User: The target is a DUF6729 domain-containing protein from Dreissena polymorpha, possibly just one domain of it.

Target sequence: MFRYFGLRLFLWIPQRLCRMALTCPFCRVTHLTKQGLYRLPRMVLDIDSFYIVATENLHCIKCKKNQIGWSDAILDQLDLATRSSFSVQMMYHSACDNRVNTCCAREA

Starting nanobody, numbered sequentially along the chain: QVQLVESGGGLVQAGDSLTLSCAASGRIFSNDAMGWFRQHPGKEREFVASINWSDGSTYYADSVKGRFTISRDDVKNMVYLQMNSLKPEDTAVYYCAADRTYTDGGYTYSEIYWGQGTQVTVSS

The predicted pose of the binder on its target:
Amino acid sequence: MFRYFGLRLFLWIPQRLCRMALTCPFCRVTHLTKQGLYRLPRMVLDIDSFYIVATENLHCIKCKKNQIGWSDAILDQLDLATRSSFSVQMMYHSACDNRVNTCCAREA
Amino acid sequence: QVQLVESGGGLVQAGDSLTLSCAASGRIFSNDAMGWFRQHPGKEREFVASINWSDGSTYYADSVKGRFTISRDDVKNMVYLQMNSLKPEDTAVYYCAADRTYTDGGYTYSEIYWGQGTQVTVSS
Repeated sequence: MFRYFGLRLFLWIPQRLCRMALTCPFCRVTHLTKQGLYRLPRMVLDIDSFYIVATENLHCIKCKKNQIGWSDAILDQLDLATRSSFSVQMMYHSACDNRVNTCCAREA
Repeated sequence: QVQLVESGGGLVQAGDSLTLSCAASGRIFSNDAMGWFRQHPGKEREFVASINWSDGSTYYADSVKGRFTISRDDVKNMVYLQMNSLKPEDTAVYYCAADRTYTDGGYTYSEIYWGQGTQVTVSS
């Protein structure tokens, strides 16, 4: 808890940002509904600092399963402009802002 | 961790039938689902069919309903896509997918795994 103290928060809520309804990626029929925030925010490396990114749980009432708002299954449904507003690169154990190439270089 | 290997793709004529197979390595749990997606050149992957592992219930895209049948063999960890009355519009790379389920913080989540894909080409 204290390691997040004083850091900027980026709240990623793709369903509110996208006018299109997001759908369950597997059944492809049910529109997803939000079900609170995903409990594990990520610390993101930026140029001069870190920030915290958090996102929503997106629920399929038919499949009874959630998608994390930054999963590829959700991001792949967004138009280019909306997807580009998610400025975070997620990796195994790290995340970095698109303004930073360091995470990608170290992964290679 | 699940690895998926598709097979059965090829070149066929319109009206022909073809069966795709997907072998899953690793454990498939009862709450998981498996299915097929396809990708036309220059387009994003689209859903084709899925099957729930526990009860065998199936779902189909409207464009393939009545022509394609998904089935499973839970002893061999295999999923099949029987494709009948094939049309040139069915030409695509077909991907097997697994929707693995896990629980965290009282919520149930899905994690989707993909195979490498198999080419299906339907000529007029």

Advisor: Every structure and binding outcome discussed here is a computational prediction, not a measurement.

User: What happens with Asp99Arg and Ser110Asp together in the binder's CDR3?

Advisor: The pair is expected to hurt. In the starting design, our incumbent, Asp99 lies against the target's Phe26 and forms a salt bridge with its Lys65. Ser110 touches that same lysine and hydrogen-bonds to the target's Gln67 and, backbone to backbone, Asn66. The variant cannot be placed reliably. Arginine may repel Lys65, but the two swaps' effects cannot be separated.

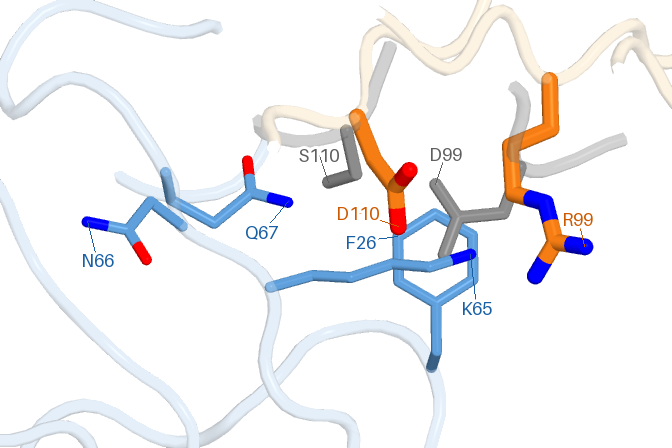
Ser110Asp and Asp99Arg near Phe26, Lys65, Asn66 and Gln67, with old side chains gray, new ones orange and target residues blue. Throughout, dashed lines are the polar contacts of just the one model drawn; only those that persist from model to model count as bonds in the text.

User: What about Ile112Leu, further along CDR3?

Advisor: Predicted affinity stays about the same, so the incumbent remains. Ile112 rests against Pro25 in a target loop. Leucine has similar size and oiliness, though this variant's position is too uncertain to tell whether it keeps that contact.

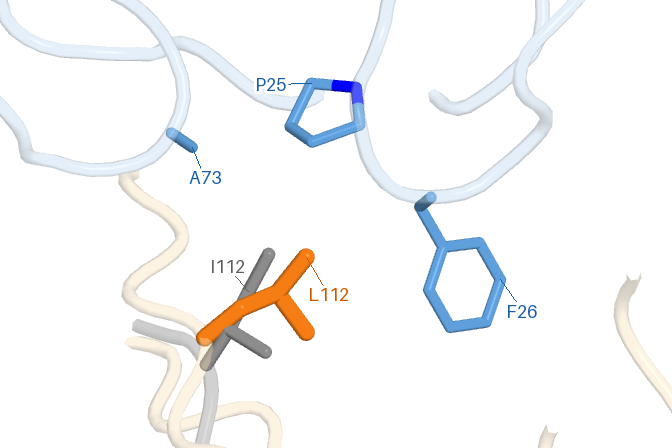
Ile112Leu with the target's Pro25, Phe26 and Ala73.

User: How does Tyr109Thr in CDR3 fare?

Advisor: It is predicted to diminish binding. Tyr109 nestles against the target's Tyr38, Asn57, Asn66 and Ile68, and hydrogen-bonds to Asn57. The variant has no dependable modelled arrangement, but threonine is probably too short to cover that patch, despite retaining a hydroxyl.

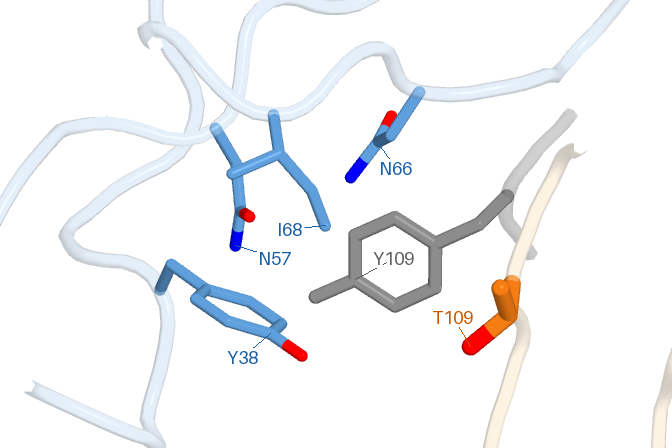
Tyr109Thr laid onto the incumbent's pose, with the target's Tyr38, Asn57, Asn66 and Ile68.

User: And Tyr109Leu?

Advisor: Predicted affinity decreases here too, and the placement is again uncertain. Leucine offers more hydrophobic bulk than threonine but cannot hydrogen-bond to the target's Asn57 through its side chain. The results together suggest that this patch suits tyrosine's combination of reach, flat ring and polar tip.

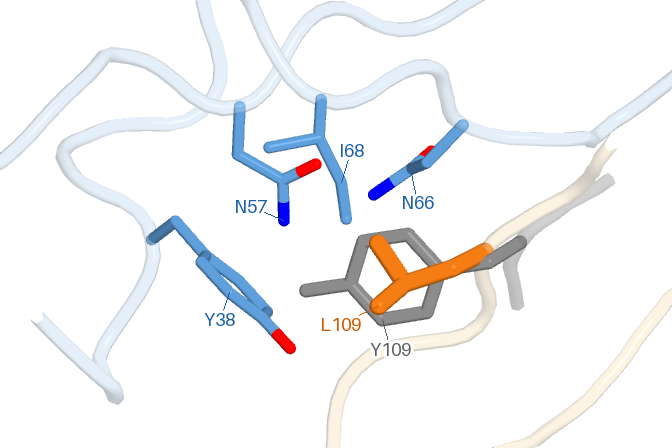
Tyr109Leu with the target's Tyr38, Asn57, Asn66 and Ile68.

User: What do Asp99Pro and Ser110Lys do together?

Advisor: They are expected to hurt. Proline gives up the charge that pairs with the target's Lys65 and constrains the CDR3 backbone, while the new lysine adds positive charge where Ser110 touched Lys65. Either could be responsible, and the model offers no trustworthy view of the new contacts.

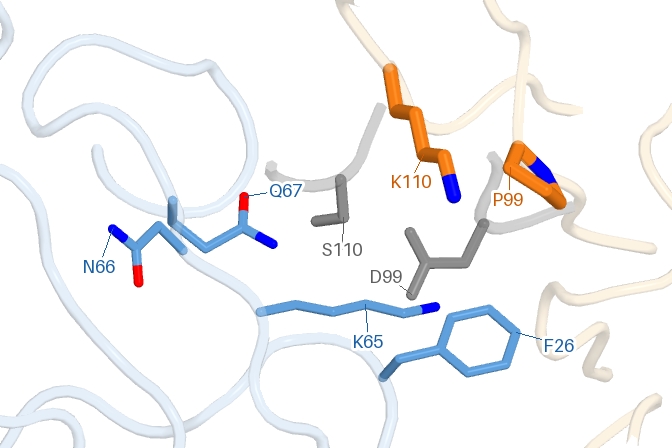
Ser110Lys and Asp99Pro laid onto the incumbent's pose, with the target's Phe26, Lys65, Asn66 and Gln67.

User: Suppose we combine Ser50Thr in CDR2 with Tyr107Ser in CDR3?

Advisor: That combination is predicted to diminish binding. Ser50 sits against the target's Phe26, and Tyr107 against its Gln35 and Asn66. An extra methyl group might crowd Phe26, or losing the tyrosine ring might cost contact surface. With two swaps and no clear binding geometry, both remain guesses.

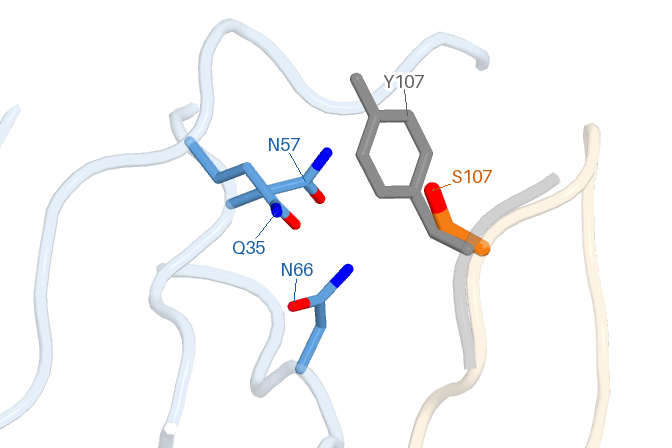
Tyr107Ser with the target's Gln35, Asn57 and Asn66.

User: What about Tyr59Thr in CDR2 with Arg100Lys in CDR3?

Advisor: Predicted affinity increases, and this variant becomes the incumbent, carrying both swaps forward. Neither position touches the target consistently, before or after. Elsewhere, the backbone of the binder's Arg45 gains a hydrogen bond to the target's Arg28, while binder Tyr107 loses contact with target Asn66. The effect may be indirect, but the contacts do not explain it or single out either swap.

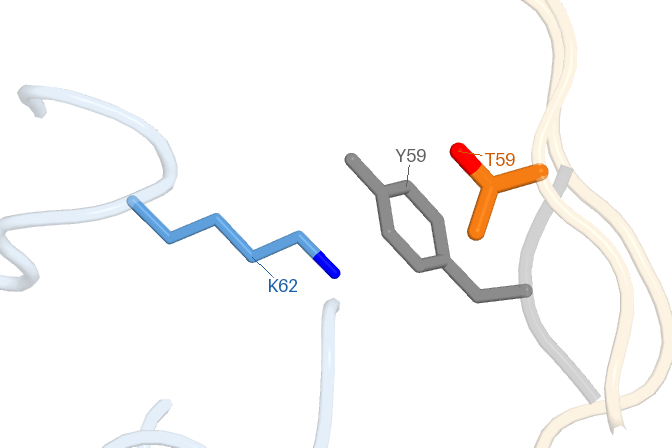
Tyr59Thr with the target's Lys62.

User: How does Ile112Leu do on this new incumbent?

Advisor: This time it is expected to hurt. Ile112 now touches both Pro25 and Phe26 of the target, and leucine does too, but the hydrogen bond from binder Arg45 to target Arg28 disappears. The different branching may shift the fit slightly. A swap that looks neutral in one background need not stay neutral in another.

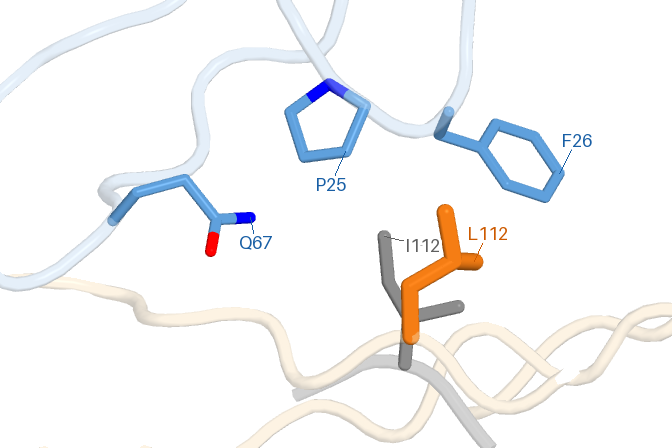
Ile112Leu with the target's Pro25, Phe26 and Gln67.

User: And Ser50Asp paired with Tyr107His?

Advisor: Predicted affinity decreases. Asp50 still touches the target's Phe26, and His107 keeps the contact with its Gln35 while adding a hydrogen bond there. However, the binder's Thr101 loses its hydrogen bond to target Lys65. That loss, or a carboxylate pressed against an aromatic ring, may outweigh the new bond, though neither swap is isolated.

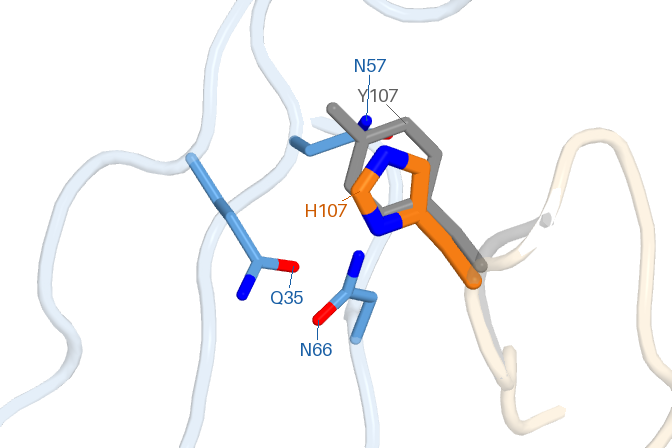
Tyr107His with the target's Gln35, Asn57 and Asn66.

User: What does Ile112Asp do?

Advisor: It is predicted to diminish binding sharply, and the complex no longer has a well-defined arrangement. Ile112 covers the target's nonpolar Pro25 and Phe26. Aspartate would have to shed water there with no compensating charge on either residue, which probably explains why it fares so much worse than leucine.

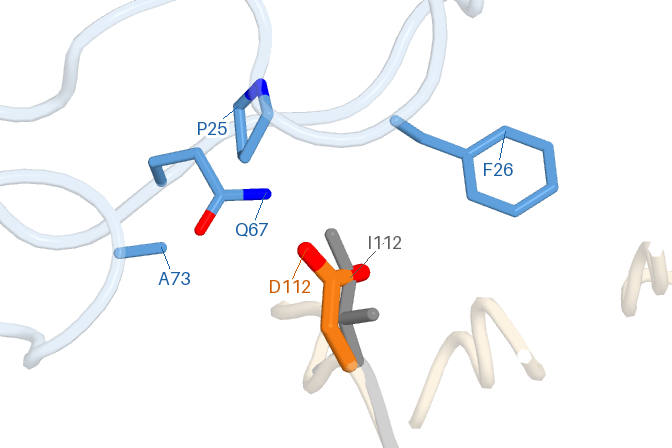
Ile112Asp laid onto the incumbent's pose, with the target's Pro25, Phe26, Gln67 and Ala73.

User: How about Asn31Tyr in CDR1 along with Ser50Met?

Advisor: Together they are expected to hurt. In the incumbent, the backbone of Asn31 hydrogen-bonds to the target's Lys65, and Ser50 borders its Phe26. Both replacements are bulkier, so crowding is plausible, but the variant's placement is too doubtful to show where.

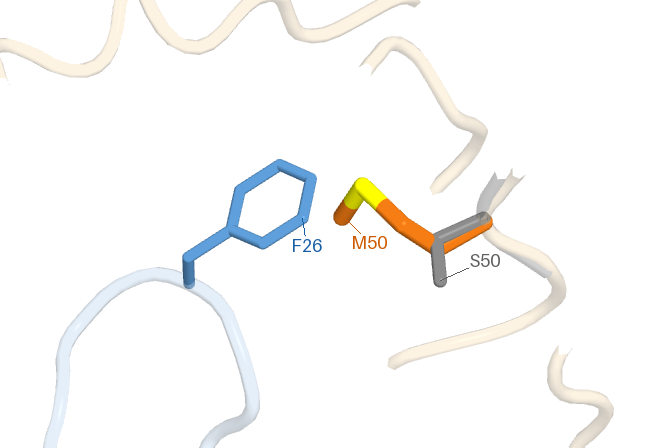
Ser50Met laid onto the incumbent's pose, with the target's Phe26.

User: What about Ser50Phe alone?

Advisor: Predicted affinity decreases steeply, and no reliable binding geometry emerges. Aromatic rings can stack, but a phenylalanine here probably takes up space that the target's Phe26 needs. The threonine, aspartate and methionine variants are consistent with a preference for small serine, although each includes another swap.

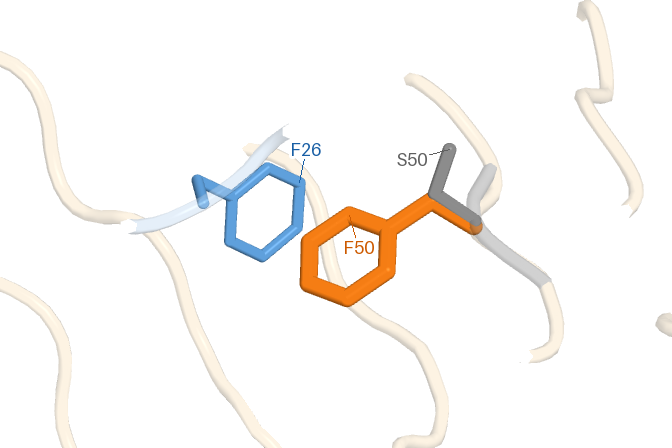
Ser50Phe laid onto the incumbent's pose, with the target's Phe26.

User: How does Tyr107Lys fare?

Advisor: It is expected to make little difference, so the incumbent stays. Tyrosine's contact with the target's Gln35 gives way to a hydrogen bond from lysine to that residue's backbone, and binder Asp104 gains a hydrogen bond to target Tyr38. These may offset the lost ring, which seems dispensable here.

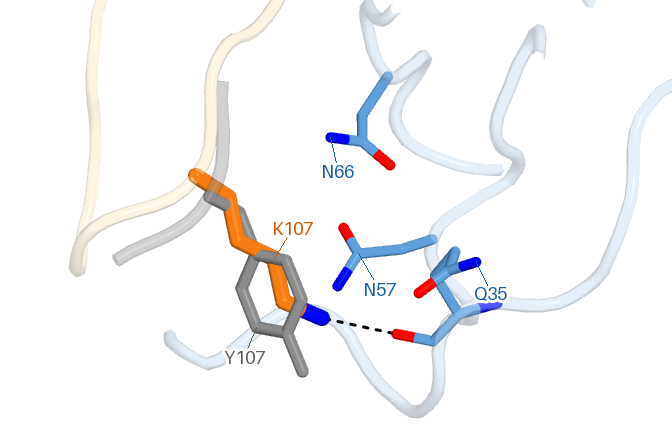
Tyr107Lys with the target's Gln35, Asn57 and Asn66.

User: And Thr108Ser, next door in CDR3?

Advisor: This swap is predicted to boost binding, and it joins the incumbent. Both threonine and serine form a backbone-to-backbone hydrogen bond with Asn66 in a target strand, so the contacts do not explain the gain. Removing the methyl group might let CDR3 settle more comfortably along that strand.

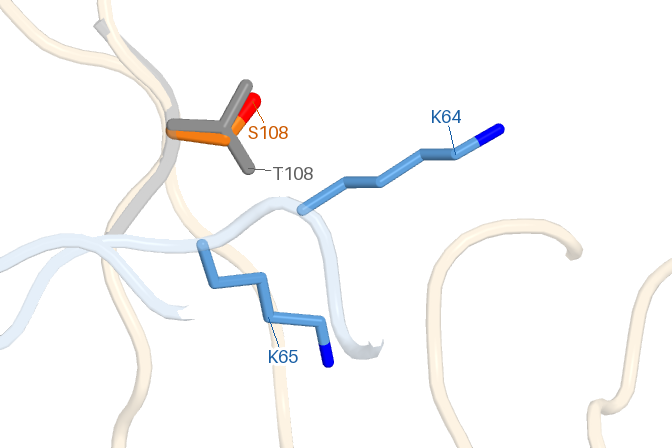
Thr108Ser with the target's Lys64 and Lys65.

User: What happens with Gly105Asp in CDR3?

Advisor: It is expected to hurt. Gly105 only grazes the target's Arg39. Aspartate makes fuller contact but forms no salt bridge, despite the opposite charges. The binder's neighboring Asp104 already pairs with that arginine, so another acid may add little while costing the loop glycine's flexibility.

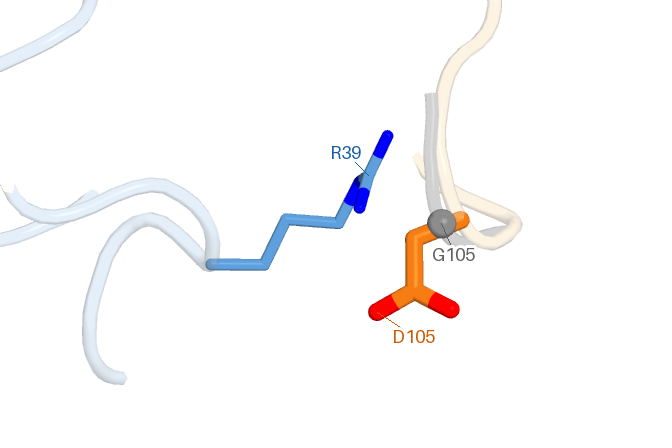
Gly105Asp with the target's Arg39.

User: What about Ala33His in CDR1?

Advisor: Predicted affinity increases, making this the new incumbent. Alanine touches the target's Phe26, while histidine keeps that contact and also reaches its Cys63. Other binder residues engage too: Phe47 meets target Phe26, Ser50 hydrogen-bonds to the Phe26 backbone, and Thr59 rests against target Arg28. The ring seems to fill spare room and seat this target loop more snugly.

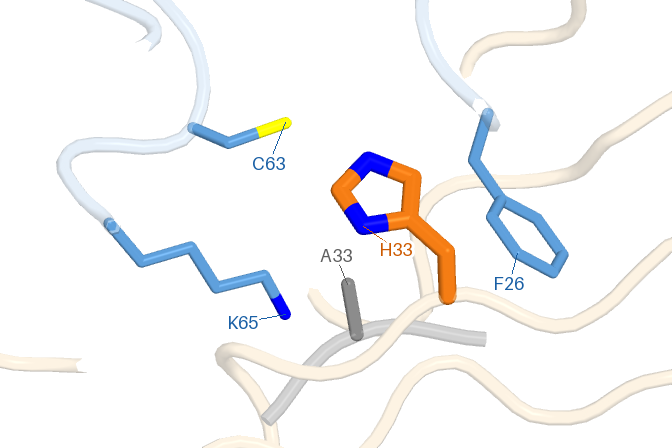
Ala33His with the target's Phe26, Cys63 and Lys65.

User: And Asn31Leu?

Advisor: Predicted affinity is essentially unchanged, and the incumbent stays. Position 31 loses its backbone hydrogen bond to the target's Lys65 and makes no consistent contact. Binder Asp99 also loses a backbone hydrogen bond to Lys65, and Asp104 fits less closely against target Arg39. New salt bridges, from binder Asp32 to target Lys65 and binder Arg45 to target Asp76, may balance those losses.

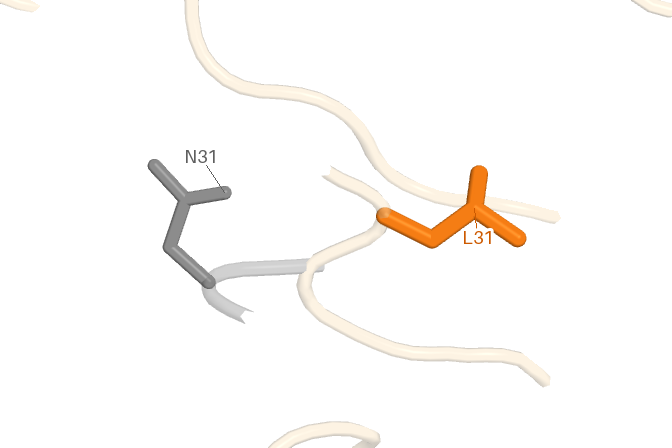
Asn31Leu with the old binder laid onto the new pose and no target residue close enough to draw.

User: Which design comes out best overall?

Advisor: The incumbent carrying Ala33His, Tyr59Thr, Arg100Lys and Thr108Ser. Its predicted affinity is far higher than the starting design's, though confidence in the modelled interface is only moderate.

Final sequence: QVQLVESGGGLVQAGDSLTLSCAASGRIFSNDHMGWFRQHPGKEREFVASINWSDGSTTYADSVKGRFTISRDDVKNMVYLQMNSLKPEDTAVYYCAADKTYTDGGYSYSEIYWGQGTQVTVSS

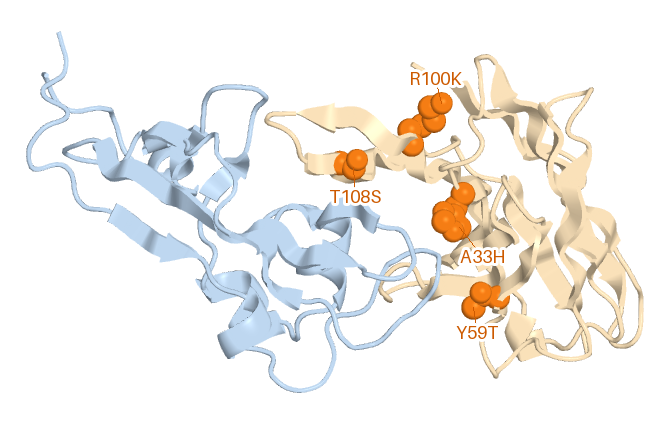
The whole final complex, with the target pale blue, the binder pale orange and side chains that differ from the start as orange spheres.

User: So what does this target want from a binder?

Advisor: The predictions favor a close-fitting pocket around the target's Phe26, lined by the binder's His33, Phe37, Phe47, Ser50, Ala97, Asp99 and Ile112. They favor histidine over alanine at 33, a small serine at 50 and a hydrophobic residue at 112, preferably isoleucine, which also covers target Pro25.

Along the target's Lys65 to Ile68 strand, they favor serines at binder positions 108 and 110, whose backbones pair with Asn66, and tyrosine at 109 to span target Tyr38, Asn57, Asn66 and Ile68. Binder Asp99 and Thr101 hold target Lys65, and Asp104 pairs with target Arg39, though none of these binder residues is tested alone. Positions 31 and 107 appear more tolerant, accepting leucine and lysine respectively.

The predictions argue against bulk at 50, an acid at 112 or 105, smaller nonaromatic residues at 109, and replacing Asp99 and Ser110 together.